# Substitutions in a nanobody against a CARD domain-containing protein

Our target was a CARD domain-containing protein from Gadiformes.

Target sequence: MEELSRIRADFVQKVPMPFIKGLLDDLWQTKVLSTEDKDSVMENQTSKVDRARCLIDMVMGKGKRASQMMVDSMKVRDMELCISLGLIPSPLPGVGLI

Starting nanobody, numbered sequentially along the chain: EVQLVESGGGLVQPGGSLTLSCAASGFTFALPIMAWYRQAPGKKRELVAGILFNGITDYMDSVKGRFTISRDNAKNSVYLQMNSLRAEDTAVYYCATGSIRDPSSYFSESNIDLWGQGTLVTVSS

Here is the predicted structure of the unmutated complex.
């Protein structure tokens, strides 16, 4: 929850559509999202930005354990994106982007 | 209250088979990491097999081809099918769960938050 709230603006701006689709699949398979929730993100929104906003706000609204599952799914799918968002610390200043 | 409960341990002859089960209670959603560790007397605890929420698995080298880890997200359960058992497999087997703090090593103990009480597997004639 706190991690998602901290990164929300960057998440909405930076994450590409394939990553959003992957998160939806993971969160549906793990029962964080219902089928209705998943469909709402994809069908009731028209832009990547709006879908990203809908997804992260919906997951944060489901509580701490749901939010942690989303963070873990993000780390599995794209560790480099997670470093860029600040979910994973860079190892060293000036080197950590590797 | 969150708990892991192992079952299925016992005495088995070399070449035999056992299935270990671990049920997680107190969780609404599937767990990110489920794993089996084992500890023989006088030895350090070691990873046997791990499985992620999305089905990605890893095995220690000595059990590859003999052990199969699987999970049932609906029941929040993990299983270890152990075939072709050897005396060296004798140990207390622990179910474990955690979160992905270090995505470069999913099943390291640093990612483990909760351990079961363990179930004893003895492979002997």
């Amino acid at each position: 929850m706190e991690e998602l709230s901290r990164i929300r603006a960057d998440f909405v701006q930076k994450v590409p559509m394939p990553f959003i689709k992957g998160l939806l699949d993971d969160l549906w398979q793990t029962k964080v999202l219902s089928t209705e929730d998943k469909d709402s993100v994809m069908e009731n929104q028209t832009s990547k930005v709006d879908r990203a906003r809908c997804l992260i706000d919906m997951v944060m609204g489901k509580g701490k354990r749901a939010s942690q599952m989303m963070v873990d799914s993000m780390k599995v799918r794209d560790m480099e994106l997670c470093i860029s968002l600040g979910l994973i610390p860079s190892p060293l200043p000036g080197v950590g982007l590797i | 209250e969150v708990q892991l409960v192992e079952s299925g341990g016992g005495l088995v002859q070399p070449g035999g088979s056992l299935t270990l089960s671990c049920a997680a209670s107190g969780f609404t959603f599937a767990l990110p990491i489920m794993a089996w560790y084992r500890q023989a007397p006088g030895k350090k605890r070691e990873l046997v097999a791990g499985i992620l929420f999305n089905g990605i698995t890893d095995y220690m080298d000595s059990v590859k081809g003999r052990f199969t880890i699987s999970r049932d997200n609906a029941k929040n359960s993990v299983y270890l099918q152990m075939n072709s058992l050897r005396a060296e497999d004798t140990a207390v087997y622990y179910c474990a769960t955690g979160s992905i703090r270090d995505p470069s090593s999913y099943f390291s103990e640093s990612n483990i938050d909760l351990w079961g009480q363990g179930t004893l597997v003895t492979v002997s004639s």

Every structure and outcome here came from computational prediction, and none from an experiment.

## S99R

We began in the binder's CDR3, where S99 only grazed target Q68 and D72. S99R was flagged as probably far looser than the running best, which remained the starting design. The variant could not be placed reliably on the target, so there were no trustworthy contacts to explain why.

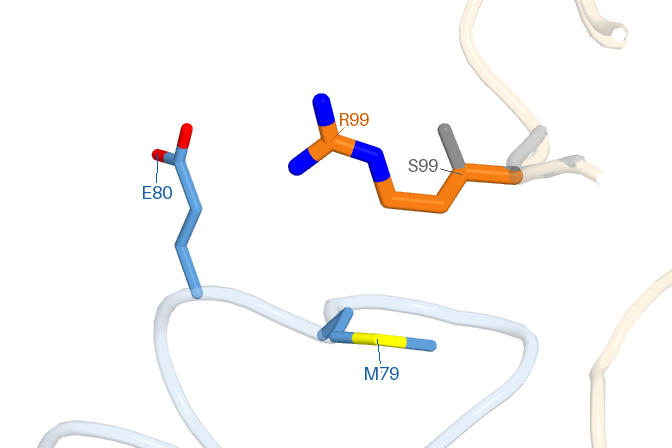
S99R with the old binder overlaid on the new pose, showing the old side chain in gray, the new one in orange, and target M79 and E80 in blue. Only one of the repeated predictions is pictured each time, with dashes for its possible hydrogen bonds; some don't hold up in repeat predictions, and the text doesn't count them.

## P32H

In CDR1, binder P32 rested against M69 and D72 on a target helix. What P32H did, basically, was sharply reduce predicted binding. The histidine found no lasting contact, and the binder sat differently on the target. The compact proline ring probably fitted this surface in a way that a larger, more polar ring could not.

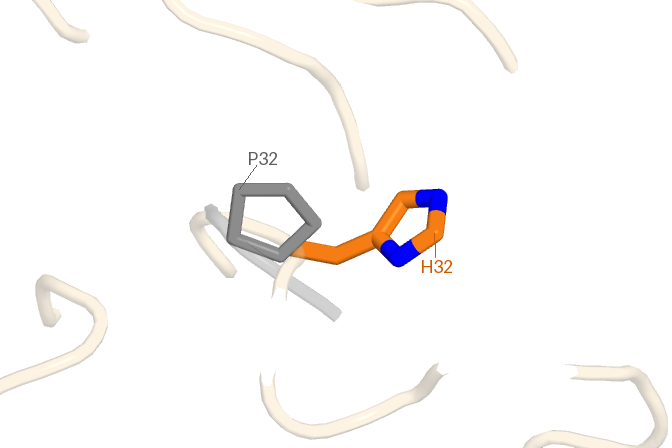
P32H with the old binder overlaid on the new pose and no target residue near enough to draw.

## I100H

Binder I100, in CDR3, lay against target D72 and K75 and made backbone hydrogen bonds to both. After I100H, predicted binding deteriorated severely. No convincing arrangement of the complex emerged, so we could only infer that this position preferred an aliphatic side chain to a polar ring.

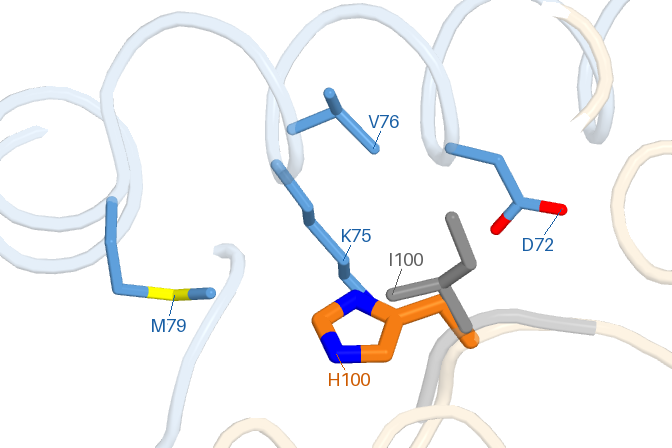
I100H with target D72, K75, V76 and M79.

## I56Y

Next came I56Y in CDR2, where the isoleucine had no consistent contact with the target. With this substitution, the modelled complex was far less stable. Its geometry was uncertain, and the contacts offered no explanation.

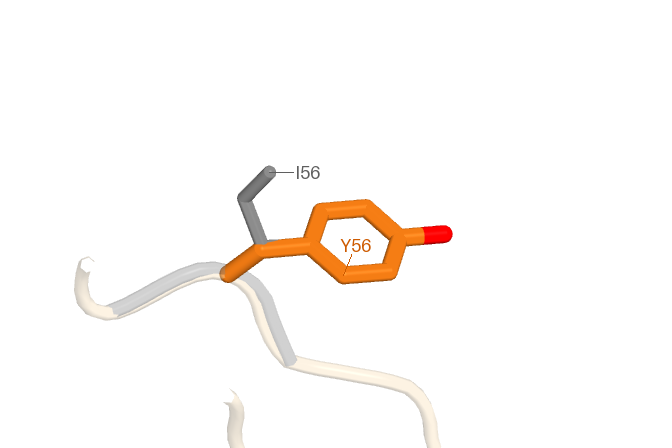
I56Y with the old binder superimposed on the new pose and no target residue within drawing range.

## S99N

We returned to binder S99 and its faint contact with target Q68 and D72. When S99N was applied, predicted binding went down steeply. Asparagine is a modest step from serine, still neutral and polar, yet the variant had no dependable placement, and the cause stayed unclear.

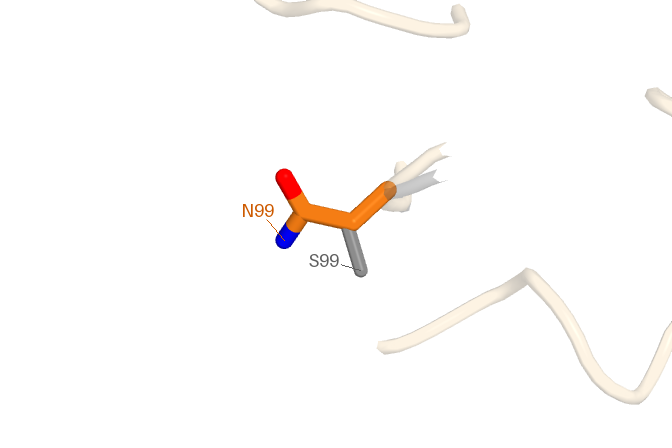
S99N with the old binder laid over the new pose and no target residue close enough to show.

## F29M

Binder F29, in CDR1, nestled against the target's loop residues K31 and V32 and helical residues R65 and A66. The F29M variant roughly kept its predicted affinity and was not carried forward. Methionine reached the same residues, suggesting that hydrophobic bulk could serve here without an aromatic ring.

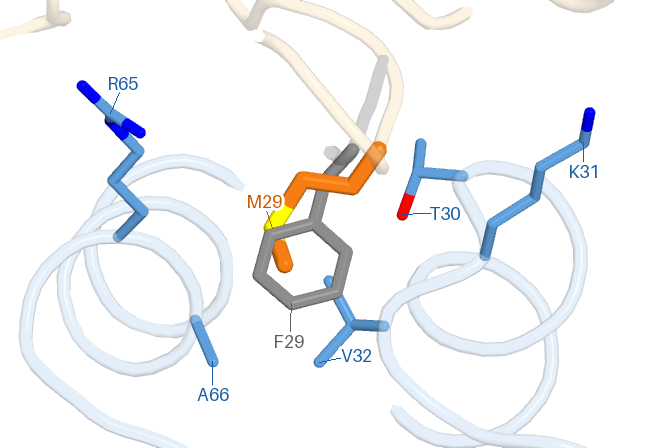
F29M with target T30, K31, V32, R65 and A66.

## N54Q

In CDR2, binder N54 just brushed target V76. N54Q, which lengthened the side chain by one methylene, came out as probably looser than the running best. The glutamine skimmed target D26 as well as V76 but engaged neither firmly. It may have added flexibility without a useful interaction in return.

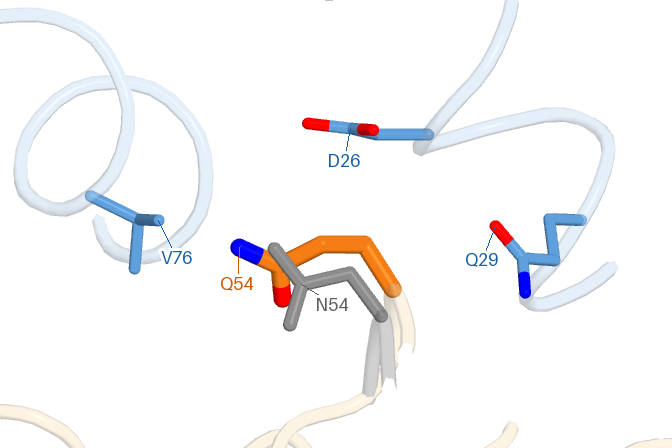
N54Q with target D26, Q29 and V76.

## S99Y

S99Y put an aromatic ring where the binder's serine had lightly touched target Q68 and D72. Its effect was to cut predicted binding drastically, leaving the starting design as the running best. With no reliable model of the complex, we could not trace the loss to any particular contact.

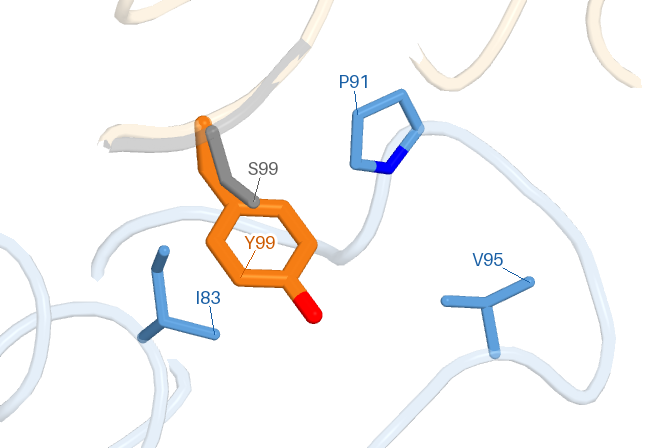
S99Y with the old binder overlaid on the new pose, alongside target I83, P91 and V95.

## F27D

Binder F27, in CDR1, made no sustained contact with the target, and F27D exchanged its ring for a short acidic side chain. Predicted binding improved, and this variant became the running best.

The aspartate lay against target R65 and formed a salt bridge with it. That arginine was already touching binder F29, so the likely benefit was a complementary charge right beside an existing patch of packing.

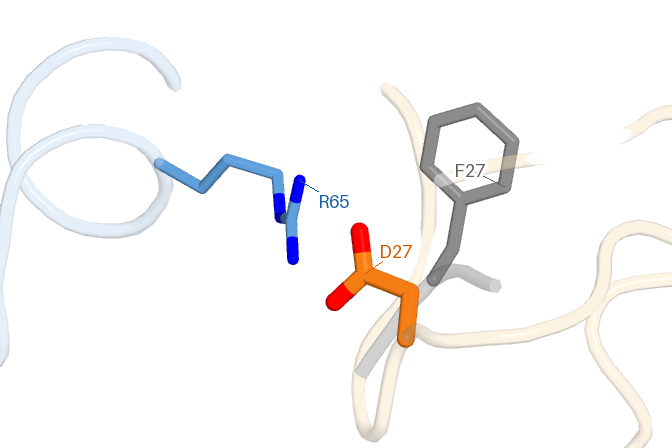
F27D with target R65.

## F29Y

With F27D in place, F29Y added a hydroxyl to the binder ring that sat against target K31, V32, R65 and A66. The resulting complex was predicted to be about as stable as before, so phenylalanine stayed. Tyrosine kept the same partners, as methionine had, and its hydroxyl apparently added little.

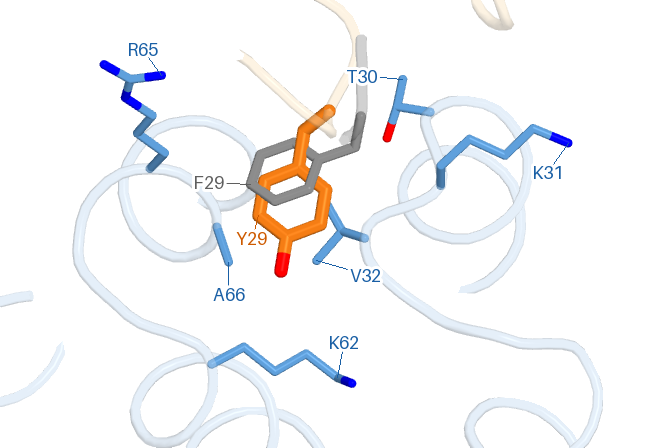
F29Y with target T30, K31, V32, K62, R65 and A66.

## S99R on top of F27D

In the running best, binder S99 now leaned on target Q68. When S99R was applied to this design, predicted binding went up, and the substitution was carried forward with F27D.

The arginine lay along target Q68 and D72 and formed salt bridges with E3 and D72, which plausibly outweighed the like charge of target K75 nearby. K75 also traded its packing against binder I100 for packing against binder P103.

Now recall that S99R had fared very badly in the starting design. The only difference was F27D. Perhaps that salt bridge settled the binder enough for the arginine to find its partners.

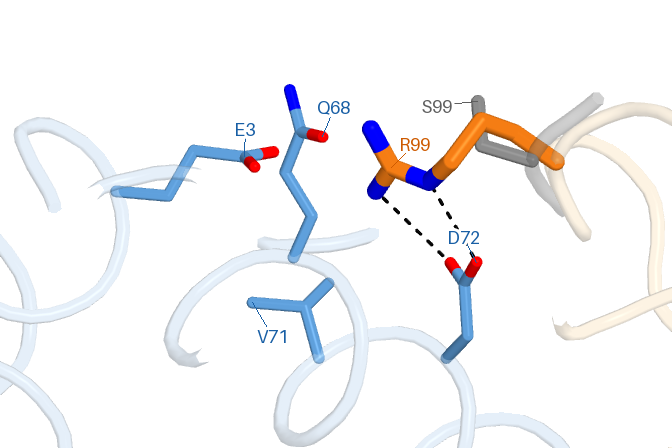
S99R with target E3, Q68, V71 and D72.

## P103G

Further along CDR3, binder P103 pressed against target K75, M79 and I88. The P103G variant lost predicted affinity and was set aside. Glycine retained only a glancing contact with M79, although binder I100 regained its packing with K75. Removing the ring probably cost hydrophobic contact, and it may also have made the loop floppier.

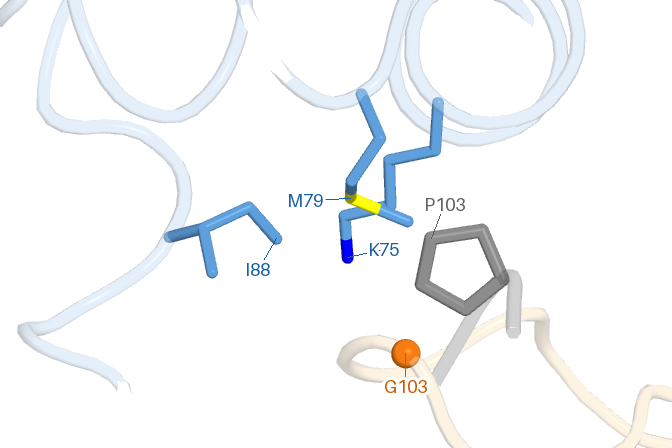
P103G with target K75, M79 and I88.

## T28S

Back in CDR1, binder T28 scarcely reached target K31. T28S was flagged as probably indistinguishable from the running best, and threonine stayed. Serine made the same marginal contact, so the missing methyl group had presumably done little at the interface.

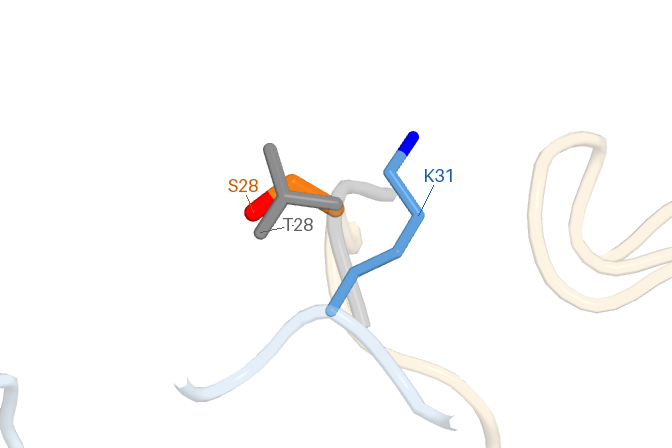
T28S with target K31.

## S105D

Binder S105, in CDR3, had no regular partner on the target. What S105D did, essentially, was leave predicted binding as it was, and it was not kept. The aspartate found no partner either. Unlike binder D27, this new charge seemed to have nothing to pair with.

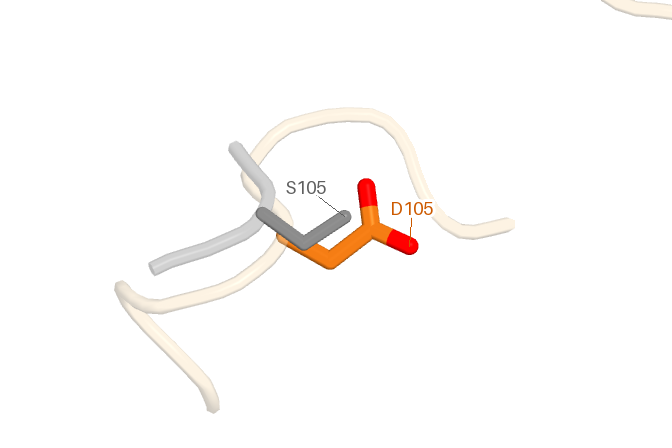
S105D, with no target residue near enough to draw.

## L31P

Binder L31, in CDR1, made a slight contact with target M69, and L31P placed a proline directly before binder P32. Modelled binding improved, and L31P joined F27D and S99R in the running best.

The proline itself had no persistent target contact, but things shifted around it. Binder F29 gained packing with target M69, binder L52 met target V76, and framework residue N73 formed a hydrogen bond to target Q29. Meanwhile, binder F53 lost target M69, and binder R99 lost its salt bridge to target E3. Because proline restricts the backbone, the benefit was probably indirect, through a loop shape that seated the binder a little differently.

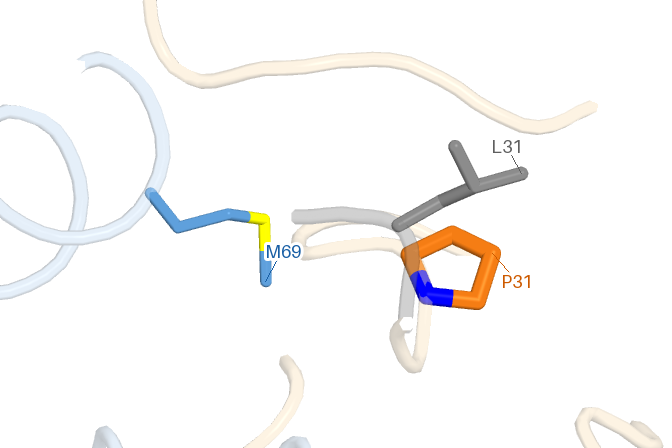
L31P with target M69.

## I100L

Binder I100 now sat against target D72, K75 and V76, with backbone hydrogen bonds to D72 and K75. Once the binder acquired I100L, the complex was expected to be less stable, so isoleucine stayed.

Leucine preserved all those contacts, but binder Y106 lost its packing against target V76. Moving the side chain's branch point may have disturbed how the CDR3 residues fitted together around that valine.

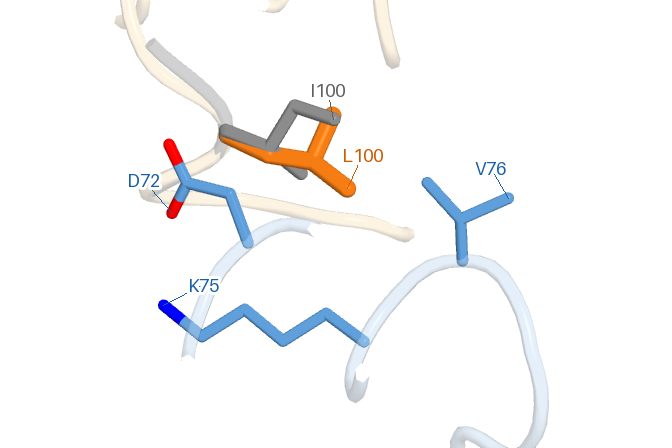
I100L with target D72, K75 and V76.

## F27D, L31P and S99R together

The overall best design carried F27D, L31P and S99R. It was predicted to bind far better than the starting nanobody, and its interface was modelled with confidence.

Final sequence: EVQLVESGGGLVQPGGSLTLSCAASGDTFAPPIMAWYRQAPGKKRELVAGILFNGITDYMDSVKGRFTISRDNAKNSVYLQMNSLRAEDTAVYYCATGRIRDPSSYFSESNIDLWGQGTLVTVSS

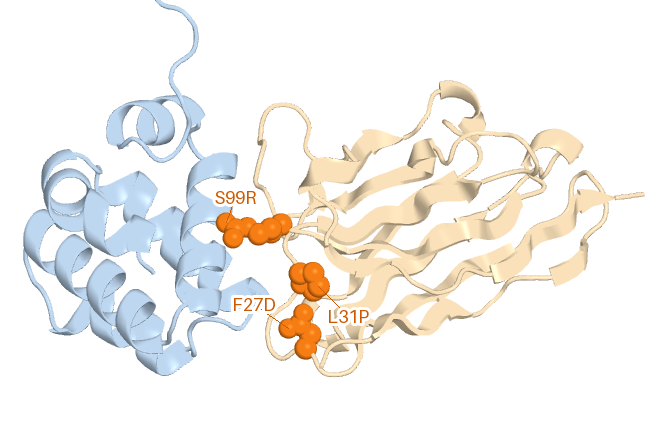
The whole final complex, with the target in pale blue, the binder in pale orange, and the side chains of F27D, L31P and S99R as orange spheres.

So what did this target want from a binder? In CDR1, the predictions favored an acid at position 27 to pair with target R65, and a large, mostly hydrophobic side chain at 29, where phenylalanine, methionine and tyrosine performed similarly. They favored proline at 31, probably for loop shape, and at 32, against target M69 and D72. Binder A30 hydrogen-bonded to the backbone of target T30, and F53 in CDR2 covered target D26, T30, S73 and V76, though neither position was varied.

In CDR3, the predictions favored arginine at 99 beside target D72, but only with D27 already in the binder. They also favored isoleucine at 100, which shared target V76 with binder Y106, and proline at 103 against target K75, M79 and I88.

They argued against histidine at binder positions 32 or 100, leucine at 100, glycine at 103, glutamine at 54 and tyrosine at 56. Asparagine and tyrosine at 99 also fared badly, though both were tried only in the starting design, and S99R showed how much a predicted outcome could depend on the rest of the binder.